The target is an HPr domain-containing protein from Spirochaetaceae, possibly a single domain of it: MEKTSAIIHNEKGIHVRPSGLIFKAIMGYSGTIIVTKDGVDTEINDIISILTLGLGHNCQIEISVNGENEKEMIGILKGLFEKSYEFEEQ

The starting binder is a nanobody: QVQLQESGGGLVQAGGSLRLSCAASGRDFRVNAMGWFRQAPGKEREFVAAINWSNGDTNYADSVKGRFTISRDNAKNTVYLQMNSLKPEDTAVYYCAAVVRDSSGIRPTYWGQGTQVTVSS

Co-folded model of the target and the binder:
């Protein structure tokens, strides 16, 4: 099991487009991904589970990955949750 | 556990409307979000719309913005999808999904069995 923290830098937060990119990165992963926000754990496995988190600018979360290649997966996830997407869209 | 039951699918001509419903039932759960996905034959399931139960925020795929409206009835744990200005490319099996909080304390996602929507030109 790997755990890390992440801070949402994107000004508009994690809306549909960033959620879609995160989902593409985890699609087909056999392990378990849990995001903790404000002490509440949510299993992440699709766009709706990401959107339900309500991740706005400067939100802090904990990411937990348990499974095959968990160190690689958690690094990818931290990067995607922290990425700024504003340059791509208005 | 939690069961999701979709209804309201059917055959409609292009330009027509349909309203889908999905009710969540079970023991000792609370809905955190509900939404709709769809899958056409030979294609991957794609996101359509979702509504957060805590604040009512809605999210839509770009392909349906302005044509589809998601809404909810909190007391019935039910989500609706009003589909207007339907196009042949909207033809798919529509799946309801729900993120819930159950007795485990972790928020799992549950899926319905699907309802067919067919839009003829």
């Amino acid at each position: 099991m790997e755990k890390t923290s992440a801070i949402i830098h994107n000004e508009k937060g994690i809306h549909v487009r960033p959620s879609g990119l995160i989902f593409k990165a985890i699609m087909g992963y056999s392990g378990t991904i849990i995001v903790t926000k404000d002490g509440v754990d949510t299993e992440i496995n699709d766009i709706i589970s990401i959107l339900t988190l309500g991740l706005g600018h400067n939100c802090q979360i904990e990411i937990s990955v348990n499974g095959e290649n968990e160190k690689e997966m958690i690094g990818i996830l931290k990067g995607l949750f922290e990425k700024s997407y504003e340059f791509e869209e208005q | 556990q939690v069961q999701l039951q979709e209804s309201g699918g059917g055959l409609v001509q292009a330009g027509g409307s349909l309203r889908l419903s999905c009710a969540a039932s079970g023991r000792d759960f609370r809905v955190n979000a509900m939404g709709w996905f769809r899958q056409a034959p030979g294609k991957e399931r794609e996101f359509v719309a979702a509504i957060n139960w805590s604040n009512g925020d809605t999210n839509y795929a770009d392909s349906v913005k302005g044509r589809f409206t998601i809404s909810r009835d909190n007391a019935k744990n039910t989500v609706y999808l009003q589909m207007n200005s339907l196009k042949p490319e909207d033809t798919a099996v529509y799946y309801c999904a729900a993120v819930v909080r159950d007795s485990s304390g972790i928020r799992p996602t549950y899926w319905g069995q699907g309802t067919q929507v067919t839009v003829s030109s």

Numbering is sequential along each chain, not by an antibody scheme. All structures and binding effects here come from computation, not measurement.

The site centres on the target's helical Ile47, Ile48, Ser49, Leu51 and Thr52, flanked by Val16, the loop residue Asp46 and a strand from Val40 to Glu43. The binder's framework and CDR loops cover the helical patch, while CDR3 pairs with the strand. Binder Arg45 and Asp62 form salt bridges with target Asp46 and Arg17, respectively. The starting design is the first lead.

## Trial 1

The binder receives histidine in place of Ala33, which grazes target Ile48 and Thr52, and phenylalanine in place of Arg107, which rests on Val40 and Thr42 and forms backbone hydrogen bonds with Asp41 and Glu43. The pair seems to hurt predicted binding badly. No reliable pose emerges, and either ring may crowd the interface.

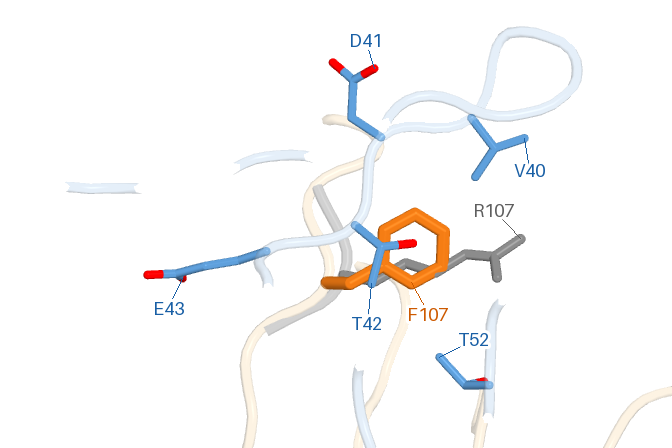
Phenylalanine in place of Arg107 near Val40 to Glu43, with the old side chain gray, the new one orange and target residues blue. Only one of the repeated predictions is pictured each time, with dashes for its possible hydrogen bonds; a bond that most other predictions lack is treated as absent in the text.

## Trial 2

Swapping in leucine in place of Ile106, which lies against target Glu43, is expected to leave a much weaker binder. The complex cannot be modelled confidently. Isoleucine's β-branching favors extended backbone and may support the strand pairing.

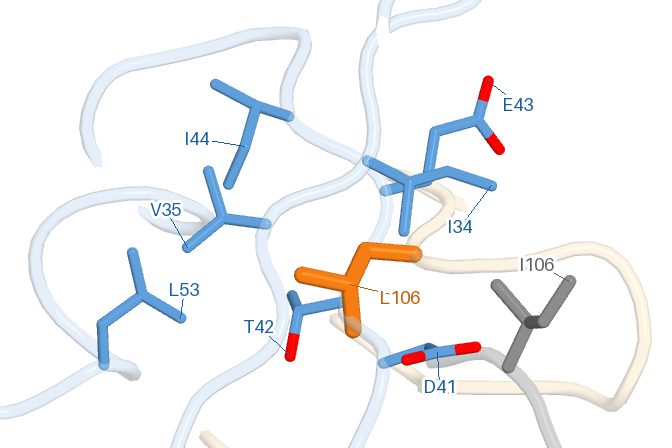
Leucine in place of Ile106, with target Ile34, Asp41 and Glu43.

## Trial 3

This trial puts isoleucine in place of Asn59, valine in place of Arg107 and serine in place of Thr109. Asn59 contacts target Val16 and Leu51, Arg107 lines the strand, and Thr109 skims Asn45, Ile48 and Ser49. With these substitutions, the binder is predicted to bind far worse. The pose is uncertain and the cause unresolved.

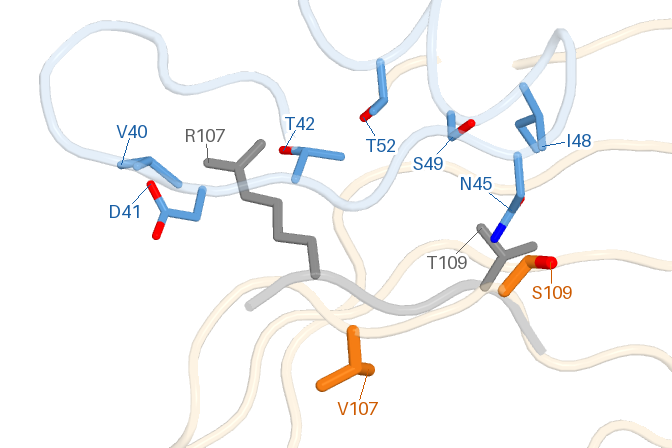
Valine in place of Arg107 and serine in place of Thr109, with target Val40, Thr42 and Asn45.

## Trial 4

Here the binder takes valine in place of Asn59 (against target Val16 and Leu51), isoleucine in place of Arg101 (no steady contact) and arginine in place of Ile106 (against Glu43). Swapped into the current lead, the set sharply impairs predicted binding. Arginine could complement Glu43, but no dependable pose supports that pairing.

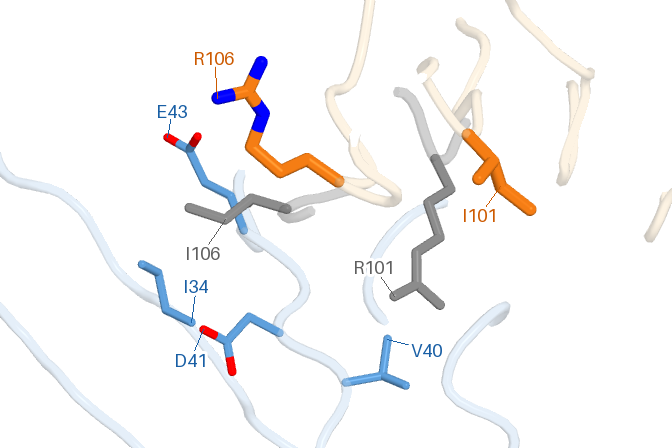
Arginine in place of Ile106 and isoleucine in place of Arg101, with target Val40, Asp41 and Glu43.

## Trial 5

Leucine goes in place of Asn32, which brushes target Thr52, and glutamine in place of Asn59, beside Val16 and Leu51. In short, the prediction is much worse. The binder has no settled placement, perhaps because position 32 loses its polarity or 59 outgrows its space.

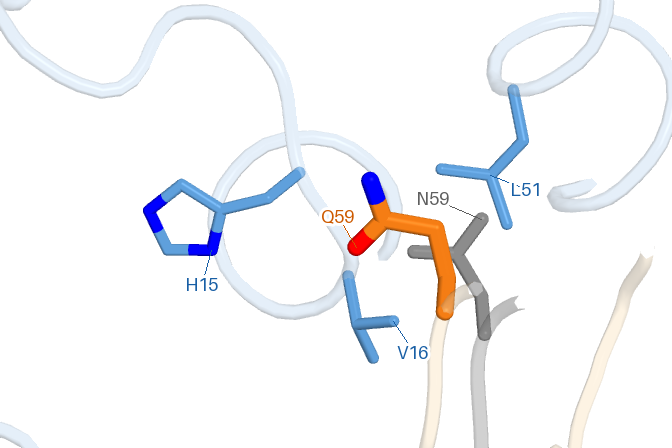
Glutamine in place of Asn59, with target His15, Val16 and Leu51.

## Trial 6

Aspartate goes in place of both Ile106 and Arg107, which line the target strand. This appears very harmful to predicted binding. No trustworthy pose results, plausibly because the new carboxylates repel target Asp41 and Glu43.

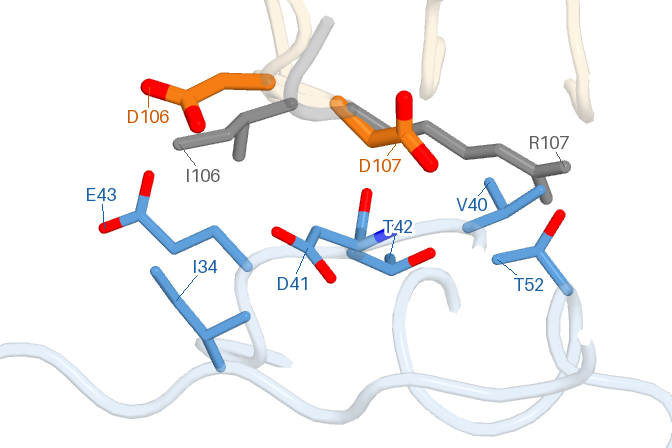
Aspartate in place of Ile106 and Arg107, with target Val40 to Glu43.

## Trial 7

The substitutions are phenylalanine in place of Met34, arginine in place of Gly105 and histidine in place of Ile106. The first two original residues lightly touch target Ile48 and Asp41, respectively, and the third contacts Glu43. Swapping these in should leave a far weaker binder, by prediction. The pose is unreliable, and added bulk may disturb the loops.

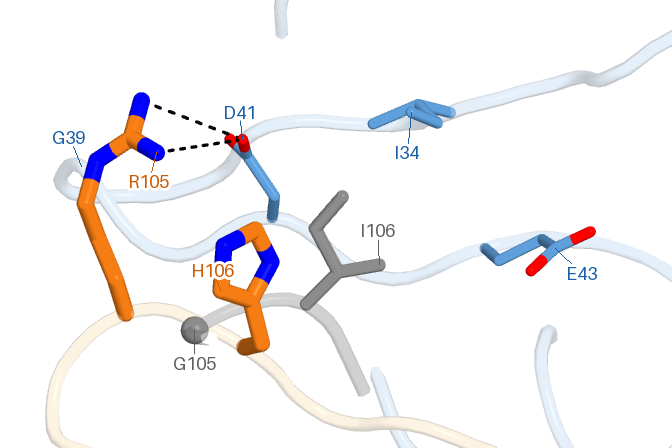
Histidine in place of Ile106 and arginine in place of Gly105, with target Asp41 and Glu43.

## Trial 8

The binder gets glycine in place of Asn32 (grazing target Thr52), lysine in place of Gly35 (grazing Ile48) and isoleucine in place of Asn59 (against Val16 and Leu51). If these are made, it is expected to bind much worse. No clear pose forms, and one suspect is the long, charged lysine beside hydrophobic Ile48.

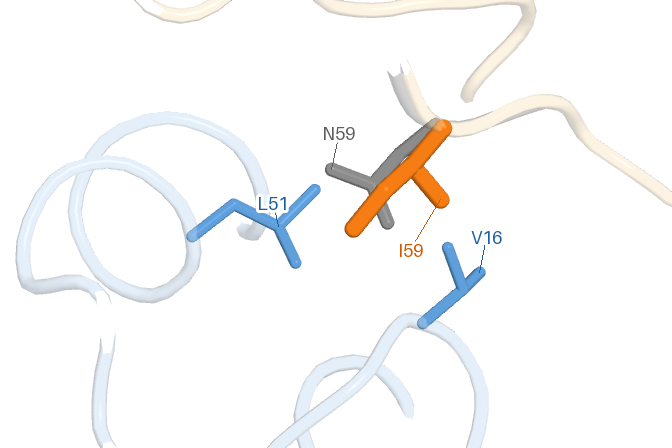
Isoleucine in place of Asn59, with target Val16 and Leu51.

## Trial 9

This trial puts arginine in place of the binder's Asn52, which only skims target Leu51 and Thr52, and leucine in place of Arg107, on the strand. Introduced into the current lead, the pair boosts predicted binding and is carried forward.

Arg52 reaches target Thr52 and Gly54, and binder Ala33 now settles against Thr52. Leu107 keeps the backbone hydrogen bonds and the packing on Val40 and Thr42, so these need no positive charge. Longer reach at 52 and a nonpolar partner for Val40 may both contribute.

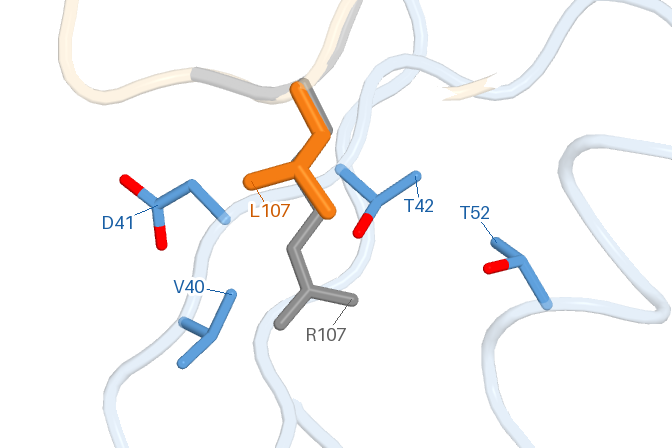
Leucine in place of Arg107, with target Val40, Asp41 and Thr42.

## Trial 10

Threonine goes in place of Met34 and aspartate in place of Gly35, both at the fringe of target Ile48. The computed verdict is far worse. No pose is convincing, possibly because a charge is buried or the nanobody's core loses methionine packing.

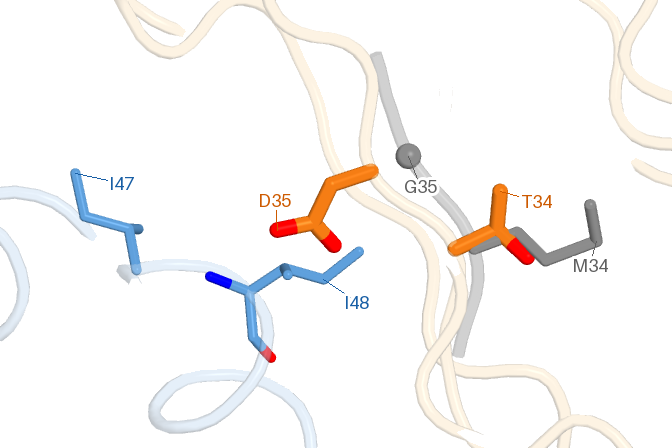
Aspartate in place of Gly35 and threonine in place of Met34, with target Ile47 and Ile48.

## Trial 11

Serine in place of Arg52, which contacts target Thr52 and Gly54, seems to hurt predicted binding. Serine makes no steady contact, and binder Ala33 loses its packing on Thr52. This single substitution suggests that arginine's reach matters, and Arg52 stays.

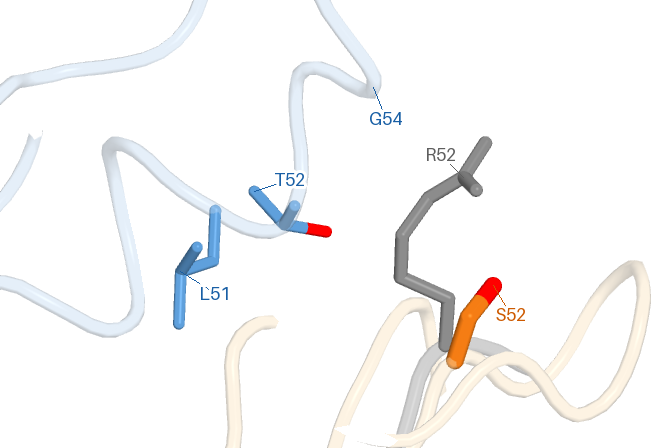
Serine in place of Arg52, with target Leu51, Thr52 and Gly54.

## Trial 12

The binder takes serine in place of Ala33, aspartate in place of Asn55 and isoleucine in place of Asp57. Only Ala33 has a steady contact, with target Thr52. Swapping these in is expected to yield a stronger binder, and all three are kept.

Ser33 retains the packing and adds a hydrogen bond to Thr52. Binder Arg52 leaves Gly54 and hydrogen-bonds to the backbone of target Leu51. Serine's small hydroxyl is a plausible source of the gain, but Asp55 and Ile57, still without steady contacts, could act through CDR2's shape.

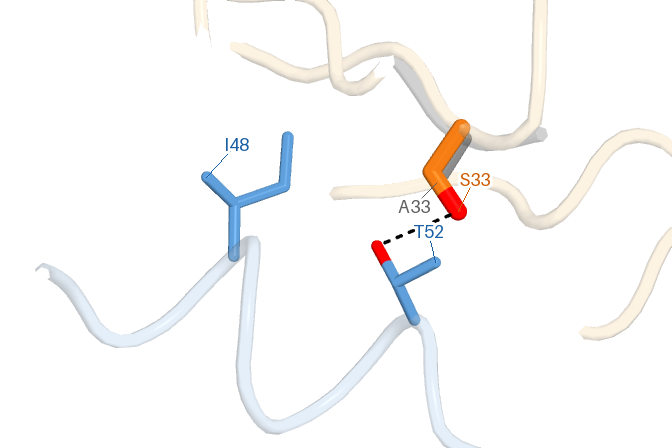
Serine in place of Ala33, with target Ile48 and Thr52.

## Trial 13

This trial combines lysine in place of Asn32 (near target Thr52), tryptophan in place of Arg52 (bonded to Leu51's backbone) and aspartate in place of Asn59 (against Val16 and Leu51). With these, the binder is modelled to bind far worse. Its placement is uncertain. Tryptophan may not reproduce arginine's hydrogen bond, and aspartate brings charge to a hydrophobic patch.

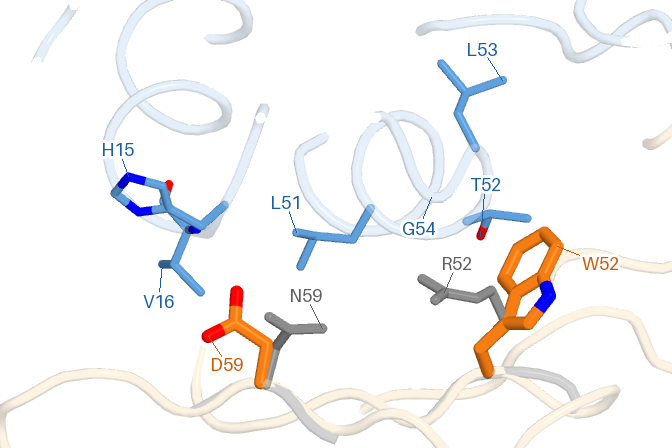
Tryptophan in place of Arg52 and aspartate in place of Asn59, with target Val16, Leu51 and Thr52.

## Trial 14

Threonine goes in place of Asp102, which has no steady target contact. Swapped into the current lead, it improves predicted binding and is retained. Thr102 also makes no steady contact, but binder Asn32 gains a hydrogen bond to target Thr52. The effect is presumably indirect, through loop shape or reduced negative charge near an acidic strand.

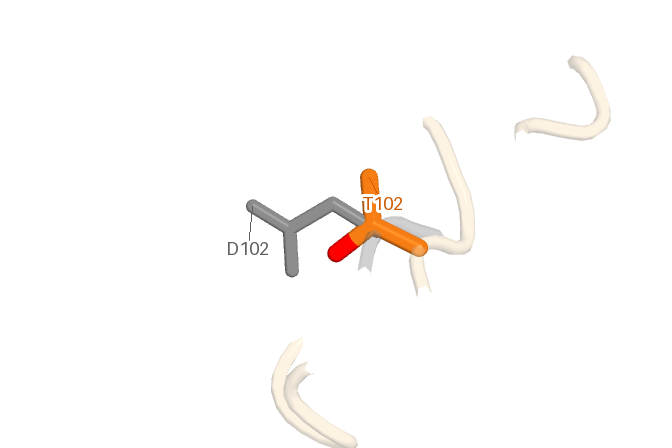
Threonine in place of Asp102, with no target residue close enough to draw.

## Trial 15

Glycine goes in place of Ser33, which hydrogen-bonds to target Thr52, and isoleucine in place of Leu107, on Val40 and Thr42. Put briefly, predicted binding is much worse. No firm pose remains. The lost hydroxyl, the altered branching or both could be responsible.

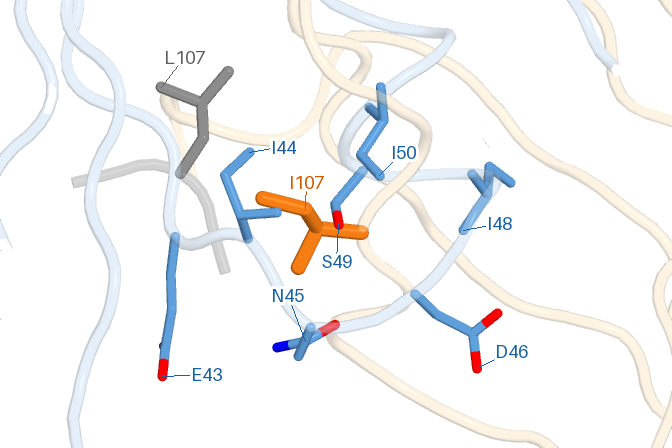
Isoleucine in place of Leu107, with target Glu43, Asn45 and Ser49.

## Trial 16

The binder receives lysine in place of Arg52 (on target Leu51 and Thr52), glutamine in place of Arg101 (now against Val40) and isoleucine in place of Leu107 (on the strand). The combination appears to damage predicted binding severely. The pose is again doubtful. Ile107 is shared with the previous trial, making it a suspect, though it is never tested alone.

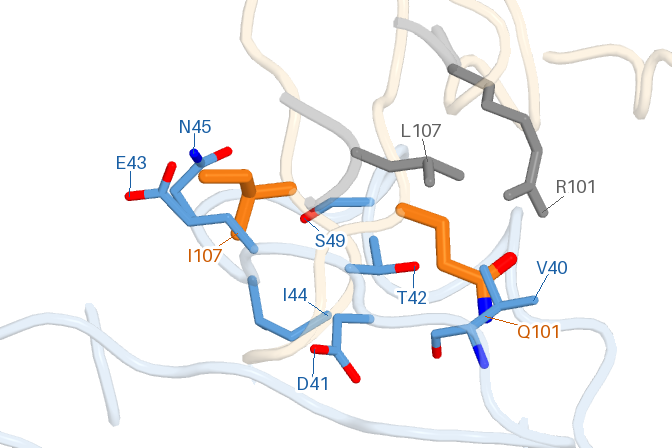
Isoleucine in place of Leu107 and glutamine in place of Arg101, with target Val40 to Glu43.

## Trial 17

The substitutions are arginine in place of Asn59 (on target Val16 and Leu51), isoleucine in place of Val99 (on Ile48, Ser49 and Thr52) and glycine in place of Leu107 (on the strand). Swapping them in is predicted to leave a much weaker binder. No credible pose appears. Glycine gives up side-chain packing, while the larger residues may crowd the helical patch.

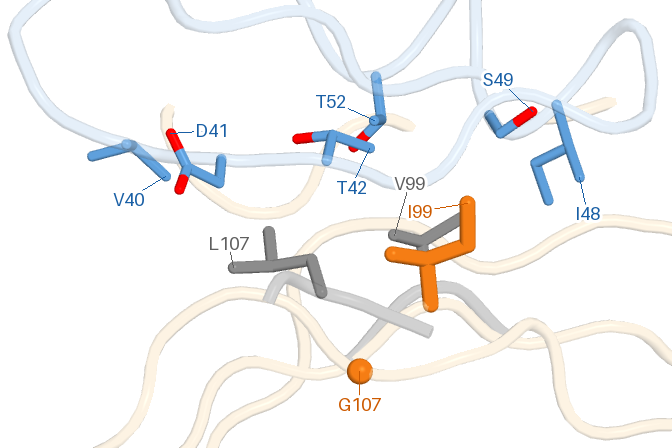
Isoleucine in place of Val99 and glycine in place of Leu107, with target Val40, Thr42 and Ile48.

## Trial 18

If leucine is put in place of Ala97, which sits against target Ile48, the binder is expected to bind far worse. The model finds no assured pose. The pocket around Ile48 probably has no room for the extra carbons.

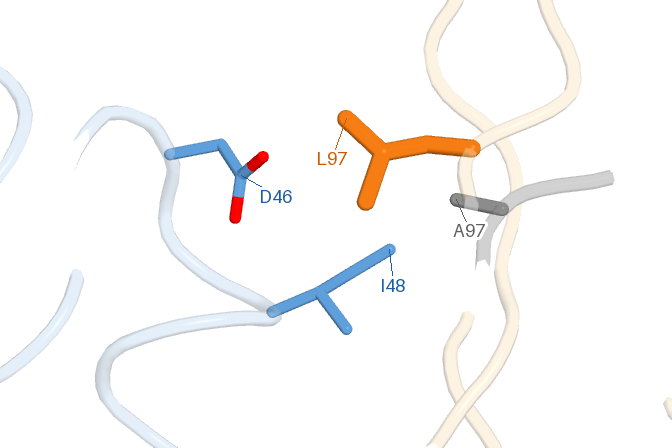
Leucine in place of Ala97, with target Asp46 and Ile48.

## Trial 19

Tyrosine goes in place of Arg52 (on target Leu51 and Thr52), arginine in place of Val99 (on Ile48, Ser49 and Thr52) and arginine in place of Leu107 (on the strand). Added to the current lead, the set greatly impairs predicted binding and leaves the pose undetermined. Arg107 was accommodated at the start, so suspicion falls mainly on Tyr52 and the bulky, charged Arg99.

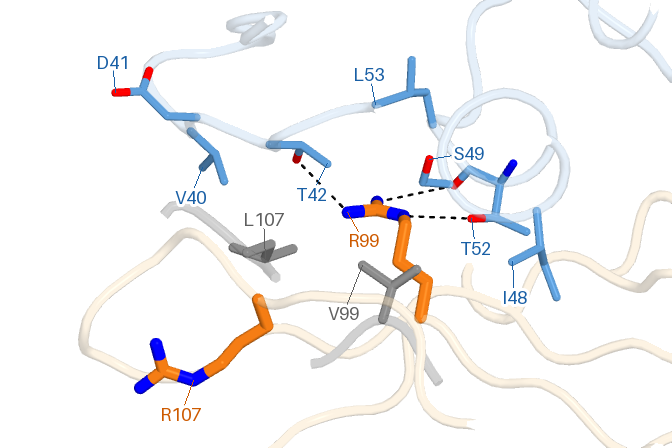
Arginine in place of Val99 and Leu107, with target Val40, Thr42, Ile48 and Thr52.

## Overall result

The best design comes from trial 14: QVQLQESGGGLVQAGGSLRLSCAASGRDFRVNSMGWFRQAPGKEREFVAAIRWSDGITNYADSVKGRFTISRDNAKNTVYLQMNSLKPEDTAVYYCAAVVRTSSGILPTYWGQGTQVTVSS

It carries Ser33, Arg52, Asp55, Ile57, Thr102 and Leu107. Its interface is modelled confidently, and its predicted binding is far better than the start's, although the salt bridge to target Arg17 is no longer seen.

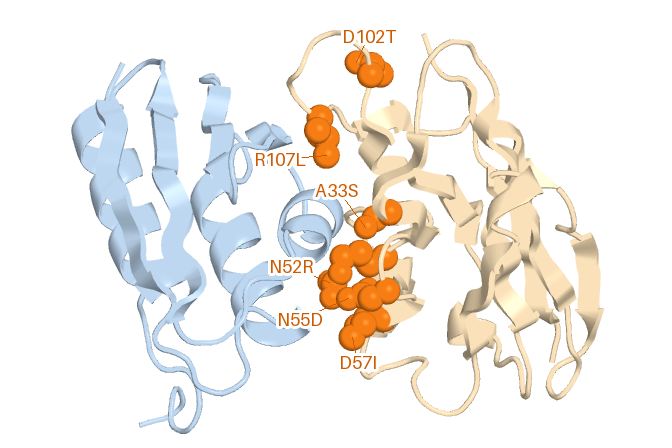
The final complex, with the target pale blue, the binder pale orange and side chains that differ from the start as orange spheres.

## What the target wants

The predictions favor a close, nonpolar fit around target Ile48, made by binder Phe37, Ala50, Val99 and a small Ala97. Binder Phe47 covers target Val16, Ile47 and Leu51, while Arg45 and Trp111 meet Asp46. Binder Asn59 is best left alone, although its replacements were only tested in combinations.

Around target Thr52, they favor hydrogen-bonding partners: compact Asn32 and Ser33, and a long Arg52 that reaches the backbone of target Leu51. Along the target strand, they favor preserved backbone pairing, with binder Ile106 and Leu107, Arg101 against Val40, and neutral threonine over aspartate at 102.

The clearest things to avoid are leucine at binder positions 97 or 106 and serine at 52. More tentatively, the predictions disfavor charge beside target Ile48, acidic residues facing Asp41 and Glu43, and large rings near Thr52.